The target is a putative type IV pilus assembly PilZ protein from Desulfobacterales, possibly just one domain of it. Its site is made mostly of strands, with hydrophobic side chains lying among polar and charged ones.

Target sequence: MRPDERRKYPRIKTDNLMSYACTDDTGQELNQGIGTALDISQGGLLLESHSPIEAKKILLTFIDPDNEFFEINGEIAYCKEIKTGMFQTGIRFSENNKNIRKAIVSIVKTYNVQKQSEK

Starting binder, a nanobody: QVQLQESGGGLVQAGGSLRLSCAASGRIDNIDFMGWFRQAPGKEREFVAAIMWRGDGGYDADSVKGRFAISRDNAKNTVYLQMNSLKPEDTAVYYCAAFDIVRSSSGKKASIYWGQGTQVTVSS

Predicted complex (target, then binder):
Amino acid sequence: MRPDERRKYPRIKTDNLMSYACTDDTGQELNQGIGTALDISQGGLLLESHSPIEAKKILLTFIDPDNEFFEINGEIAYCKEIKTGMFQTGIRFSENNKNIRKAIVSIVKTYNVQKQSEK
Amino acid sequence: QVQLQESGGGLVQAGGSLRLSCAASGRIDNIDFMGWFRQAPGKEREFVAAIMWRGDGGYDADSVKGRFAISRDNAKNTVYLQMNSLKPEDTAVYYCAAFDIVRSSSGKKASIYWGQGTQVTVSS
Repeated sequence: MRPDERRKYPRIKTDNLMSYACTDDTGQELNQGIGTALDISQGGLLLESHSPIEAKKILLTFIDPDNEFFEINGEIAYCKEIKTGMFQTGIRFSENNKNIRKAIVSIVKTYNVQKQSEK
Repeated sequence: QVQLQESGGGLVQAGGSLRLSCAASGRIDNIDFMGWFRQAPGKEREFVAAIMWRGDGGYDADSVKGRFAISRDNAKNTVYLQMNSLKPEDTAVYYCAAFDIVRSSSGKKASIYWGQGTQVTVSS
């Protein structure tokens, strides 16, 4: 995510569980973990985790409660510690694919139901 | 071939506490992480909390942050959800889930294993 640039796609607030695996340029896995997506768009997402993510590439697995997994390849734009032991990582998607759209559809459905119940 | 058995649900007054348990059995060696989801009447199933089965870290949804805590006991193959300061909005069926995420060249898909669910009802 590049906060000083105008976004091409709107961001959708979310609170979705993500699994991730970081890789080097040769495809070797460096580490993996879990976190939550705080927002998502067709171009990227913001991931919150308990560990810093110090890699160039990341494979994200979006976990749909309806038992579907959506794998999304991304590149790390920045990683910032927002408080002790909590990190937010901006991720730019490597290419537009249908898995990104499927993930967004799933999040939009959940967000609309959640917003109605908060009334 | 993973089987999950939830327990600990029930009726509790607002402000009260419950502890959910989820015991895993079967082929659990490949489980990467476990978690809890919930579904209230008329709503979609939503994420509550998850924990790495090995290694560091658990995560809570914003709606339960500070009130719920996930933990695990690997010797008993069990994950727990401690629920404090319960609100009527927490009323739901709570499902345990186990995640076997395979990223091999074999093309094997990731798998979610679900429990049957346990009802939590929080009265005013």

All structures and outcomes here are computed rather than measured, from predicted complexes assessed at their interface. Numbering is sequential along each chain, and residues are the binder's unless assigned to the target. Each design alters the incumbent, the best so far, and its changes carry forward only if it takes over.

Q: In the model, does tyrosine in place of Phe33 tighten or loosen the complex?

A: It loosens the modelled complex greatly. Phe33, in CDR1, rests against target Ser19, Ile34 and Ile63, whereas the variant cannot be placed reliably. The added hydroxyl may be costly to bury beside the isoleucines.

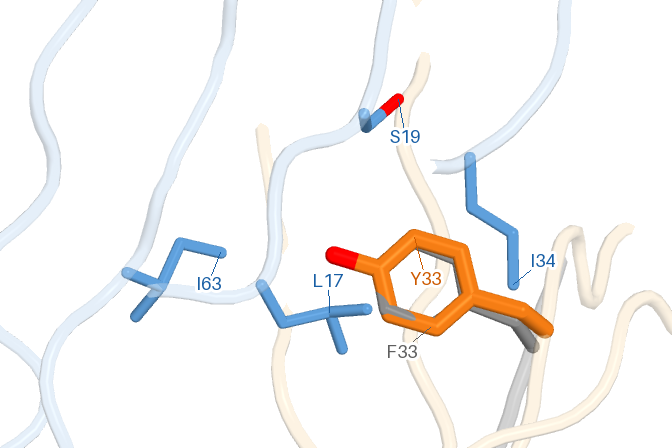
Tyrosine (orange) in place of Phe33 (gray), with target Ser19, Ile34 and Ile63 (blue). Throughout, dashed lines are the polar contacts of just the one model drawn; the description keeps to bonds found in a majority of the models.

Q: What do aspartate in place of Gly58, lysine in place of both Tyr59 and Arg103, and leucine in place of Ile112 do to binding?

A: Predicted binding weakens. In CDR2, Lys59 forms a salt bridge with target Glu48 but loses tyrosine's contact with target Gly35 and Thr36. In CDR3, Lys103 drops arginine's hydrogen bond to target Gln32, and Leu112 trades target Phe69 for Ile63. The binder also shifts, and no single change can be blamed.

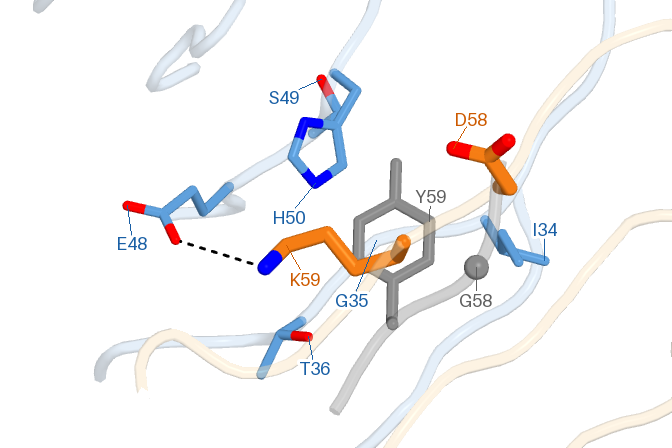
Lysine in place of Tyr59 and aspartate in place of Gly58, with target Ile34, Glu48 and His50.

Q: Can you predict how isoleucine in place of Phe99 affects target engagement?

A: Expect much weaker engagement. Phe99, in CDR3, lies against target Ile63 and Phe69; the variant has no dependable placement. Isoleucine is hydrophobic too, so the flat ring probably matters.

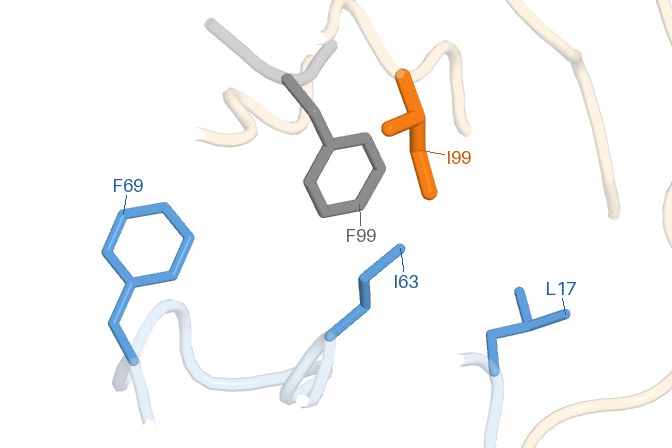
Isoleucine in place of Phe99, with target Leu17, Ile63 and Phe69.

Q: How does a design with glutamate in place of Phe33 and arginine in place of Gly57 rank against the incumbent?

A: Far below it in predicted binding, with no trustworthy arrangement. Phe33 sits against target Ile34, which Gly57 in CDR2 only grazes. Charge near that hydrophobic side chain is plausibly unwelcome from either position.

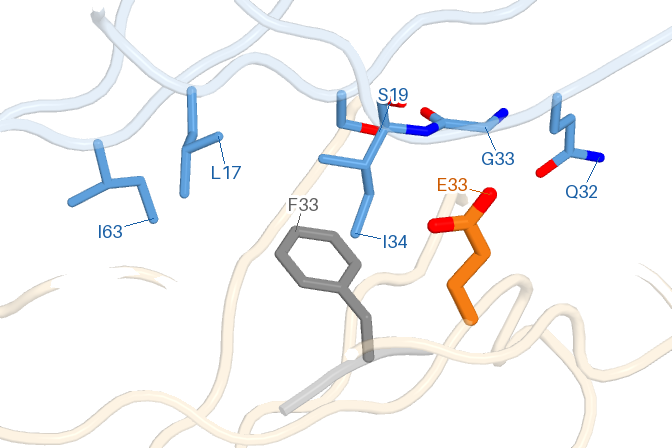
Glutamate in place of Phe33, with target Ser19, Ile34 and Ile63.

Q: With leucine in place of Gly58 and phenylalanine in place of Arg103, does the nanobody bind less or more avidly?

A: Far less avidly, the model predicts, and no clear interface emerges. Phenylalanine cannot reproduce arginine's hydrogen bond to target Gln32, and leucine adds bulk where glycine brushes target His50. Either could be responsible.

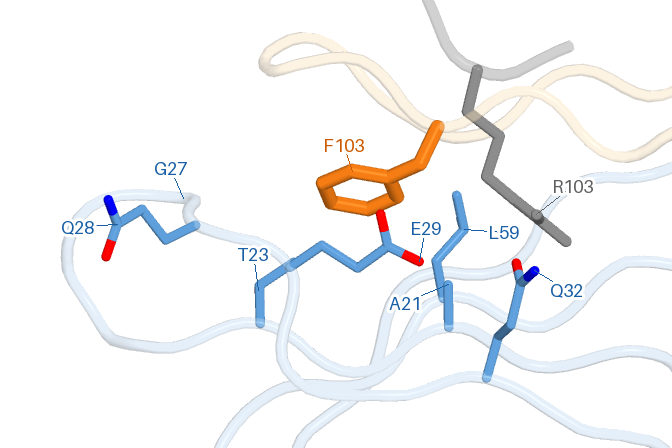
Phenylalanine in place of Arg103, with target Ala21, Glu29 and Gln32.

Q: Do leucine in place of Ile51, arginine in place of Gly58, tryptophan in place of Tyr59 and serine in place of Phe99 tighten or loosen the complex?

A: They loosen the modelled complex greatly, leaving its geometry uncertain. Small, polar serine removes the ring that meets target Ile63 and Phe69. That is a likely cost, given the result with isoleucine, but the CDR2 changes may also contribute.

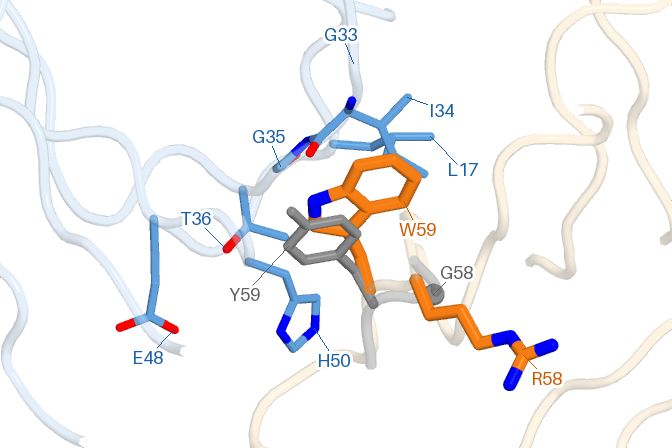
Tryptophan in place of Tyr59 and arginine in place of Gly58, overlaid on the incumbent's pose, with target Ile34, Glu48 and His50.

Q: What consequence does arginine in place of Phe33 have for binding?

A: Predicted binding becomes much weaker, with no convincing fit. Tyrosine, glutamate and arginine all add polarity here, suggesting that target Ile34 and Ile63 prefer a nonpolar neighbour.

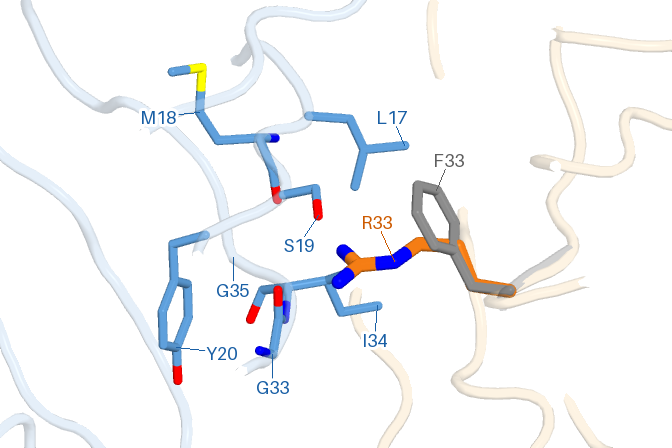
Arginine in place of Phe33, overlaid on the incumbent's pose, with target Leu17, Ser19 and Ile34.

Q: What would you predict for engagement with tryptophan in place of Met52, aspartate in place of Gly58, leucine in place of Tyr59 and histidine in place of Arg103?

A: Much weaker engagement is expected, and the binder's position is unresolved. Flexible Met52, in CDR2, lies on target Gly33 and Ile34, where tryptophan may be too bulky. Histidine may also fall short of target Gln32, but these effects cannot be separated.

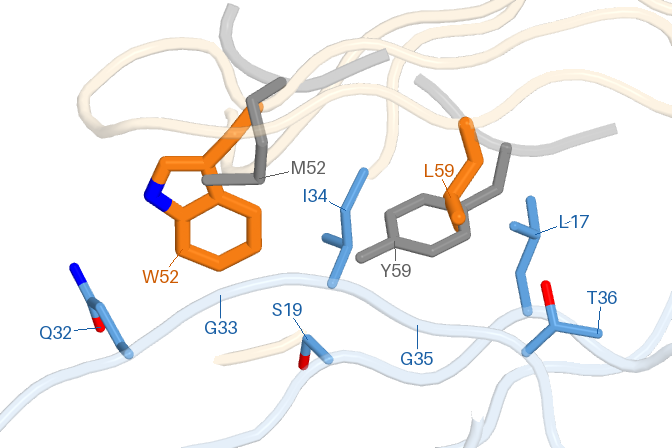
Leucine in place of Tyr59 and tryptophan in place of Met52, with target Gly33, Ile34 and Thr36.

Q: How should the design with valine in place of Tyr59 rank against the incumbent?

A: Above it in predicted binding, so it becomes the incumbent. Valine keeps tyrosine's contact with target Ile34, Gly35 and Thr36 while giving up target Glu48, Ser49 and His50. A compact hydrophobic side chain seems sufficient on this strand, though the contacts do not explain the gain.

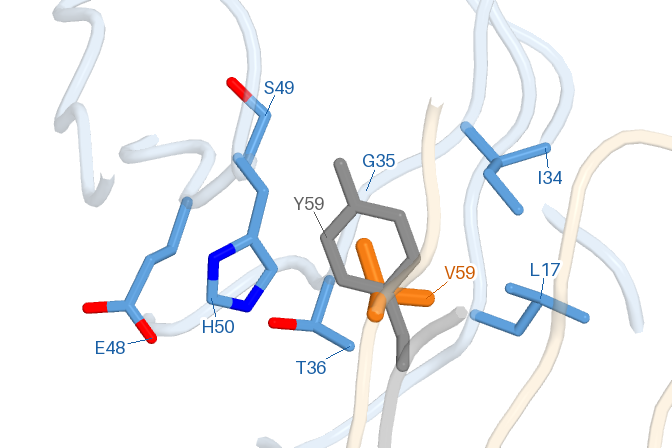
Valine in place of Tyr59, with target Ile34, Gly35, Thr36 and Glu48.

Q: Is binding less or more avid with tyrosine in place of Gly57, asparagine in place of Gly58, and leucine in place of both Arg103 and Ile112?

A: Far less avid in the prediction, which offers no reliable complex. The incumbent's Arg103 hydrogen-bonds to target Ser19 and Gln32, which leucine's side chain cannot do. Replacing both glycines may also restrict the shape of CDR2.

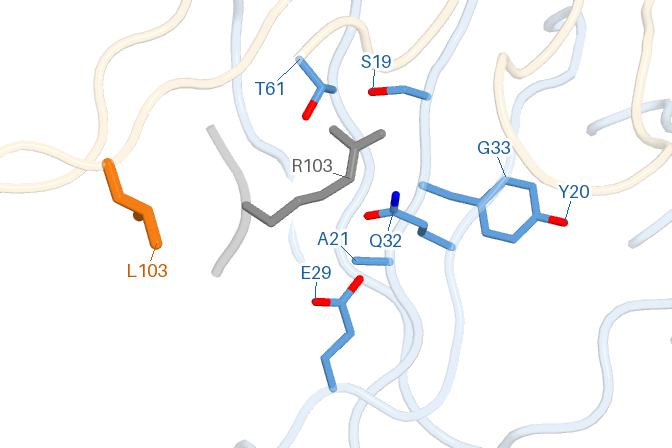
Leucine in place of Arg103, overlaid on the incumbent's pose, with target Ser19 and Gln32.

Q: Does the complex tighten or loosen with tyrosine in place of Ile51, leucine in place of Phe99, valine in place of Arg103 and aspartate in place of Ser104?

A: The computed complex loosens greatly and has no settled orientation. Ile51 and Ser104 hardly meet the target. The likelier costs are losing Phe99's ring, now against target Leu17 and Ile63, and Arg103's hydrogen bonds.

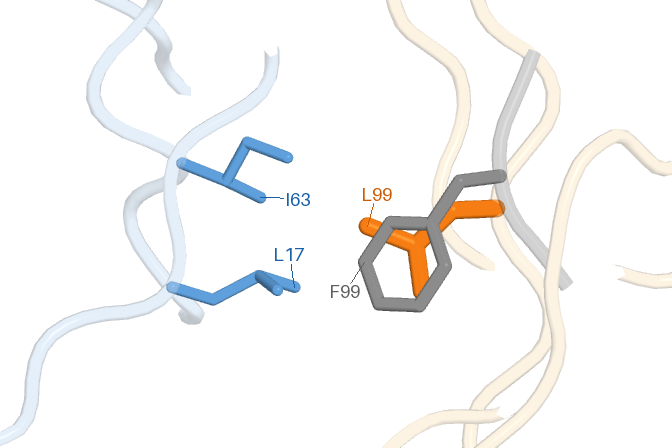
Leucine in place of Phe99, with target Leu17 and Ile63.

Q: What happens to binding with lysine in place of Arg54 and alanine in place of Val59?

A: Predicted binding strengthens, and this design takes over. Neither residue at position 54, in CDR2, has a steady target partner. Ala59 keeps target Ile34 and Gly35 but loses Thr36, while the binder's Ile112 gains contact with target Asn67. Neither change can be credited alone.

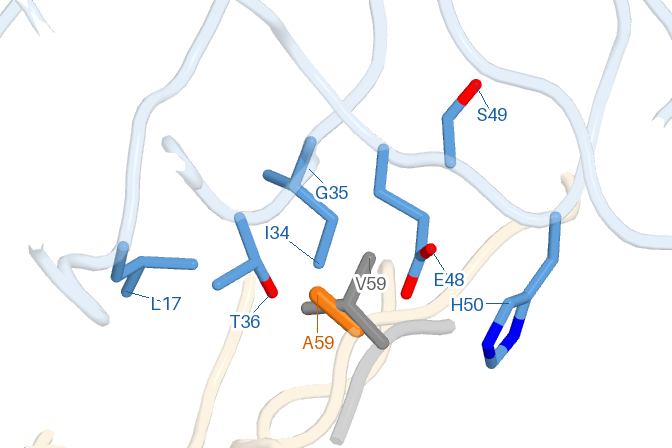
Alanine in place of Val59, with target Ile34, Gly35 and Thr36.

Q: Can you predict the effect of leucine in place of Met52 on engagement?

A: Little change is expected, and the incumbent stays. Leucine, similar in size and also hydrophobic, holds target Gly33 and Ile34 but loses Gln32. Elsewhere, Ile101 gains target Phe69 while Ile112 and Trp114 lose target Asn67, perhaps an even trade.

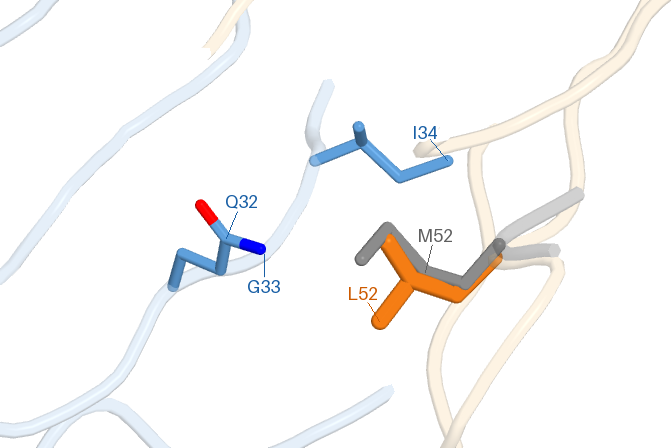
Leucine in place of Met52, with target Gln32, Gly33 and Ile34.

Q: Where does a design with leucine in place of Met52, tyrosine in place of Ala59, tryptophan in place of Asp100 and glutamine in place of Val102 rank?

A: Above the incumbent in predicted binding, and it takes over. The restored Tyr59 extends from target Ile34 and Gly35 to Thr36, Ser49 and His50, and hydrogen-bonds to target Glu48. Leu52 keeps methionine's partners. In CDR3, Trp100 only skims target Ile63, and Gln102 makes no lasting contact.

The binder shifts: Asp32 gains a hydrogen bond to target Ser19, Ala50 meets target Ile34, and Lys54 makes a backbone hydrogen bond with target Gln32, while some framework contacts disappear. Since valine earlier outranks tyrosine, the best residue at position 59 may depend on its surroundings; the gain belongs to the combination.

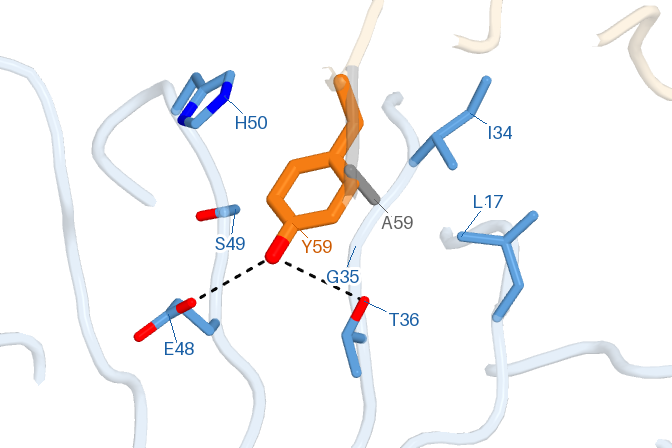
Tyrosine in place of Ala59, with target Ile34, Thr36, Glu48 and His50.

Q: Does valine in place of Ala50 make the nanobody bind less or more avidly?

A: Far less avidly, by prediction, with no credible placement. Ala50, in CDR2, sits against target Ile34, probably too closely to leave room for a branched side chain.

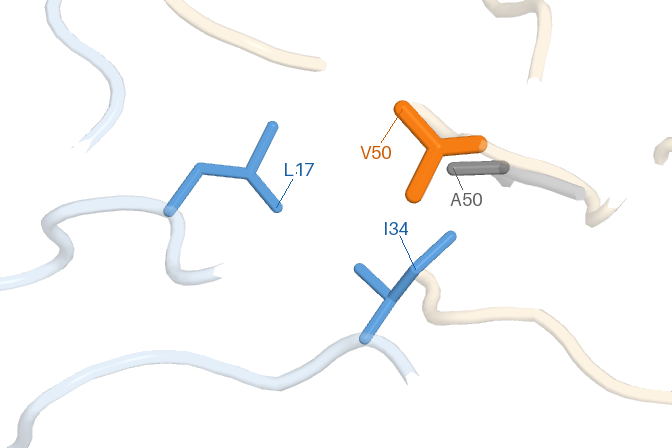
Valine in place of Ala50, with target Leu17 and Ile34.

Q: Does asparagine in place of Asp32 tighten or loosen the complex?

A: Neither; the modelled complex is about as tight, and the incumbent remains. This CDR1 position still hydrogen-bonds to target Ser19, so its negative charge appears dispensable.

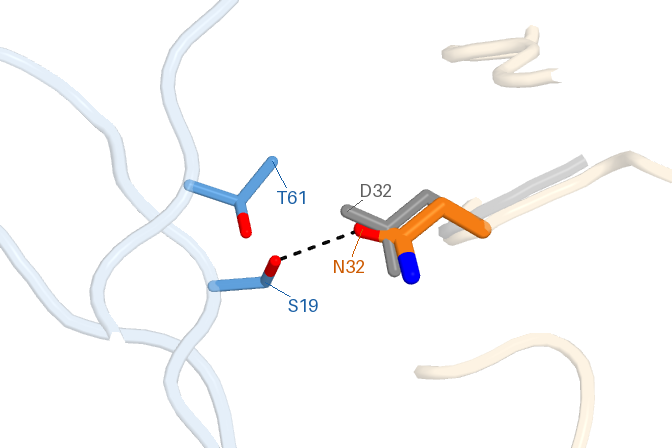
Asparagine in place of Asp32, with target Ser19 and Thr61.

Q: What does glutamate in place of Asp32 do to binding?

A: Predicted binding is essentially unchanged, so aspartate stays. The longer side chain keeps the hydrogen bond to target Ser19, and Lys65 gains contact with target His50 without evident benefit.

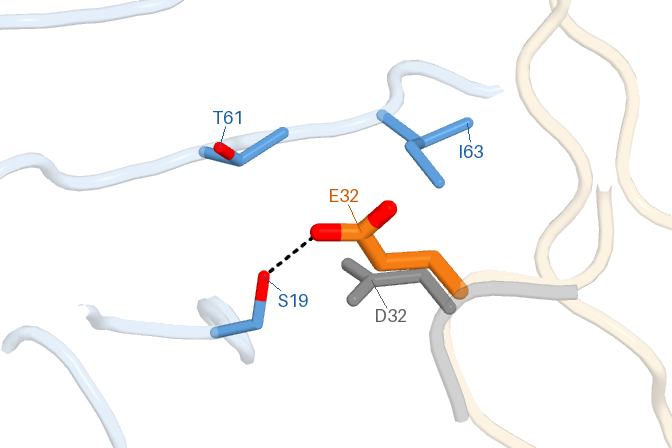
Glutamate in place of Asp32, with target Ser19, Thr61 and Ile63.

The best design overall has leucine in place of Met52, lysine in place of Arg54, tryptophan in place of Asp100 and glutamine in place of Val102, with position 59 back at tyrosine. Its predicted binding is far better than the starting binder's, and its interface is modelled with confidence.

Final binder: QVQLQESGGGLVQAGGSLRLSCAASGRIDNIDFMGWFRQAPGKEREFVAAILWKGDGGYDADSVKGRFAISRDNAKNTVYLQMNSLKPEDTAVYYCAAFWIQRSSSGKKASIYWGQGTQVTVSS

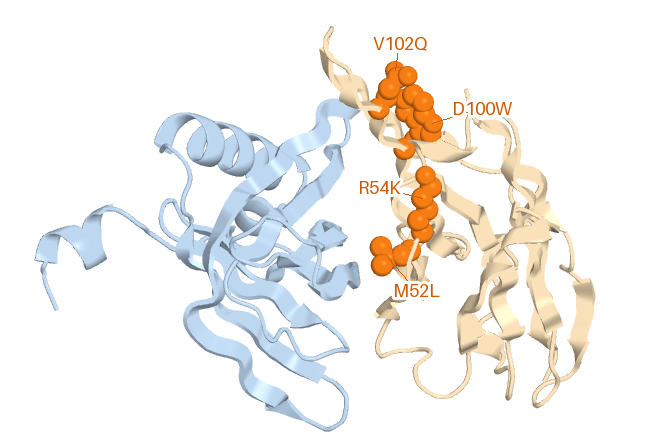
The final complex, with the target pale blue, the binder pale orange and side chains that differ from the start as orange spheres.

For this target, the predictions favor hydrophobic cover of two patches. Around target Leu17 and Ile34, they favor phenylalanine at 33, supported by framework Phe47, a small alanine at 50, and leucine or methionine at 52. Around target Ile63 and Phe69, they favor Phe99's ring, accompanied by Ile101, Ala110 and Ile112. Position 59 can be small and nonpolar or, in the final arrangement, a tyrosine reaching target Glu48 and His50.

Among polar contacts, aspartate, asparagine and glutamate at 32 serve target Ser19 about equally in the model. Arg103, which ends up against target Phe69 and in a salt bridge with target Glu71, looks worth keeping, although it is only ever replaced alongside other changes. The predictions argue against polarity or charge at 33, extra bulk at 50, and losing the aromatic ring at 99.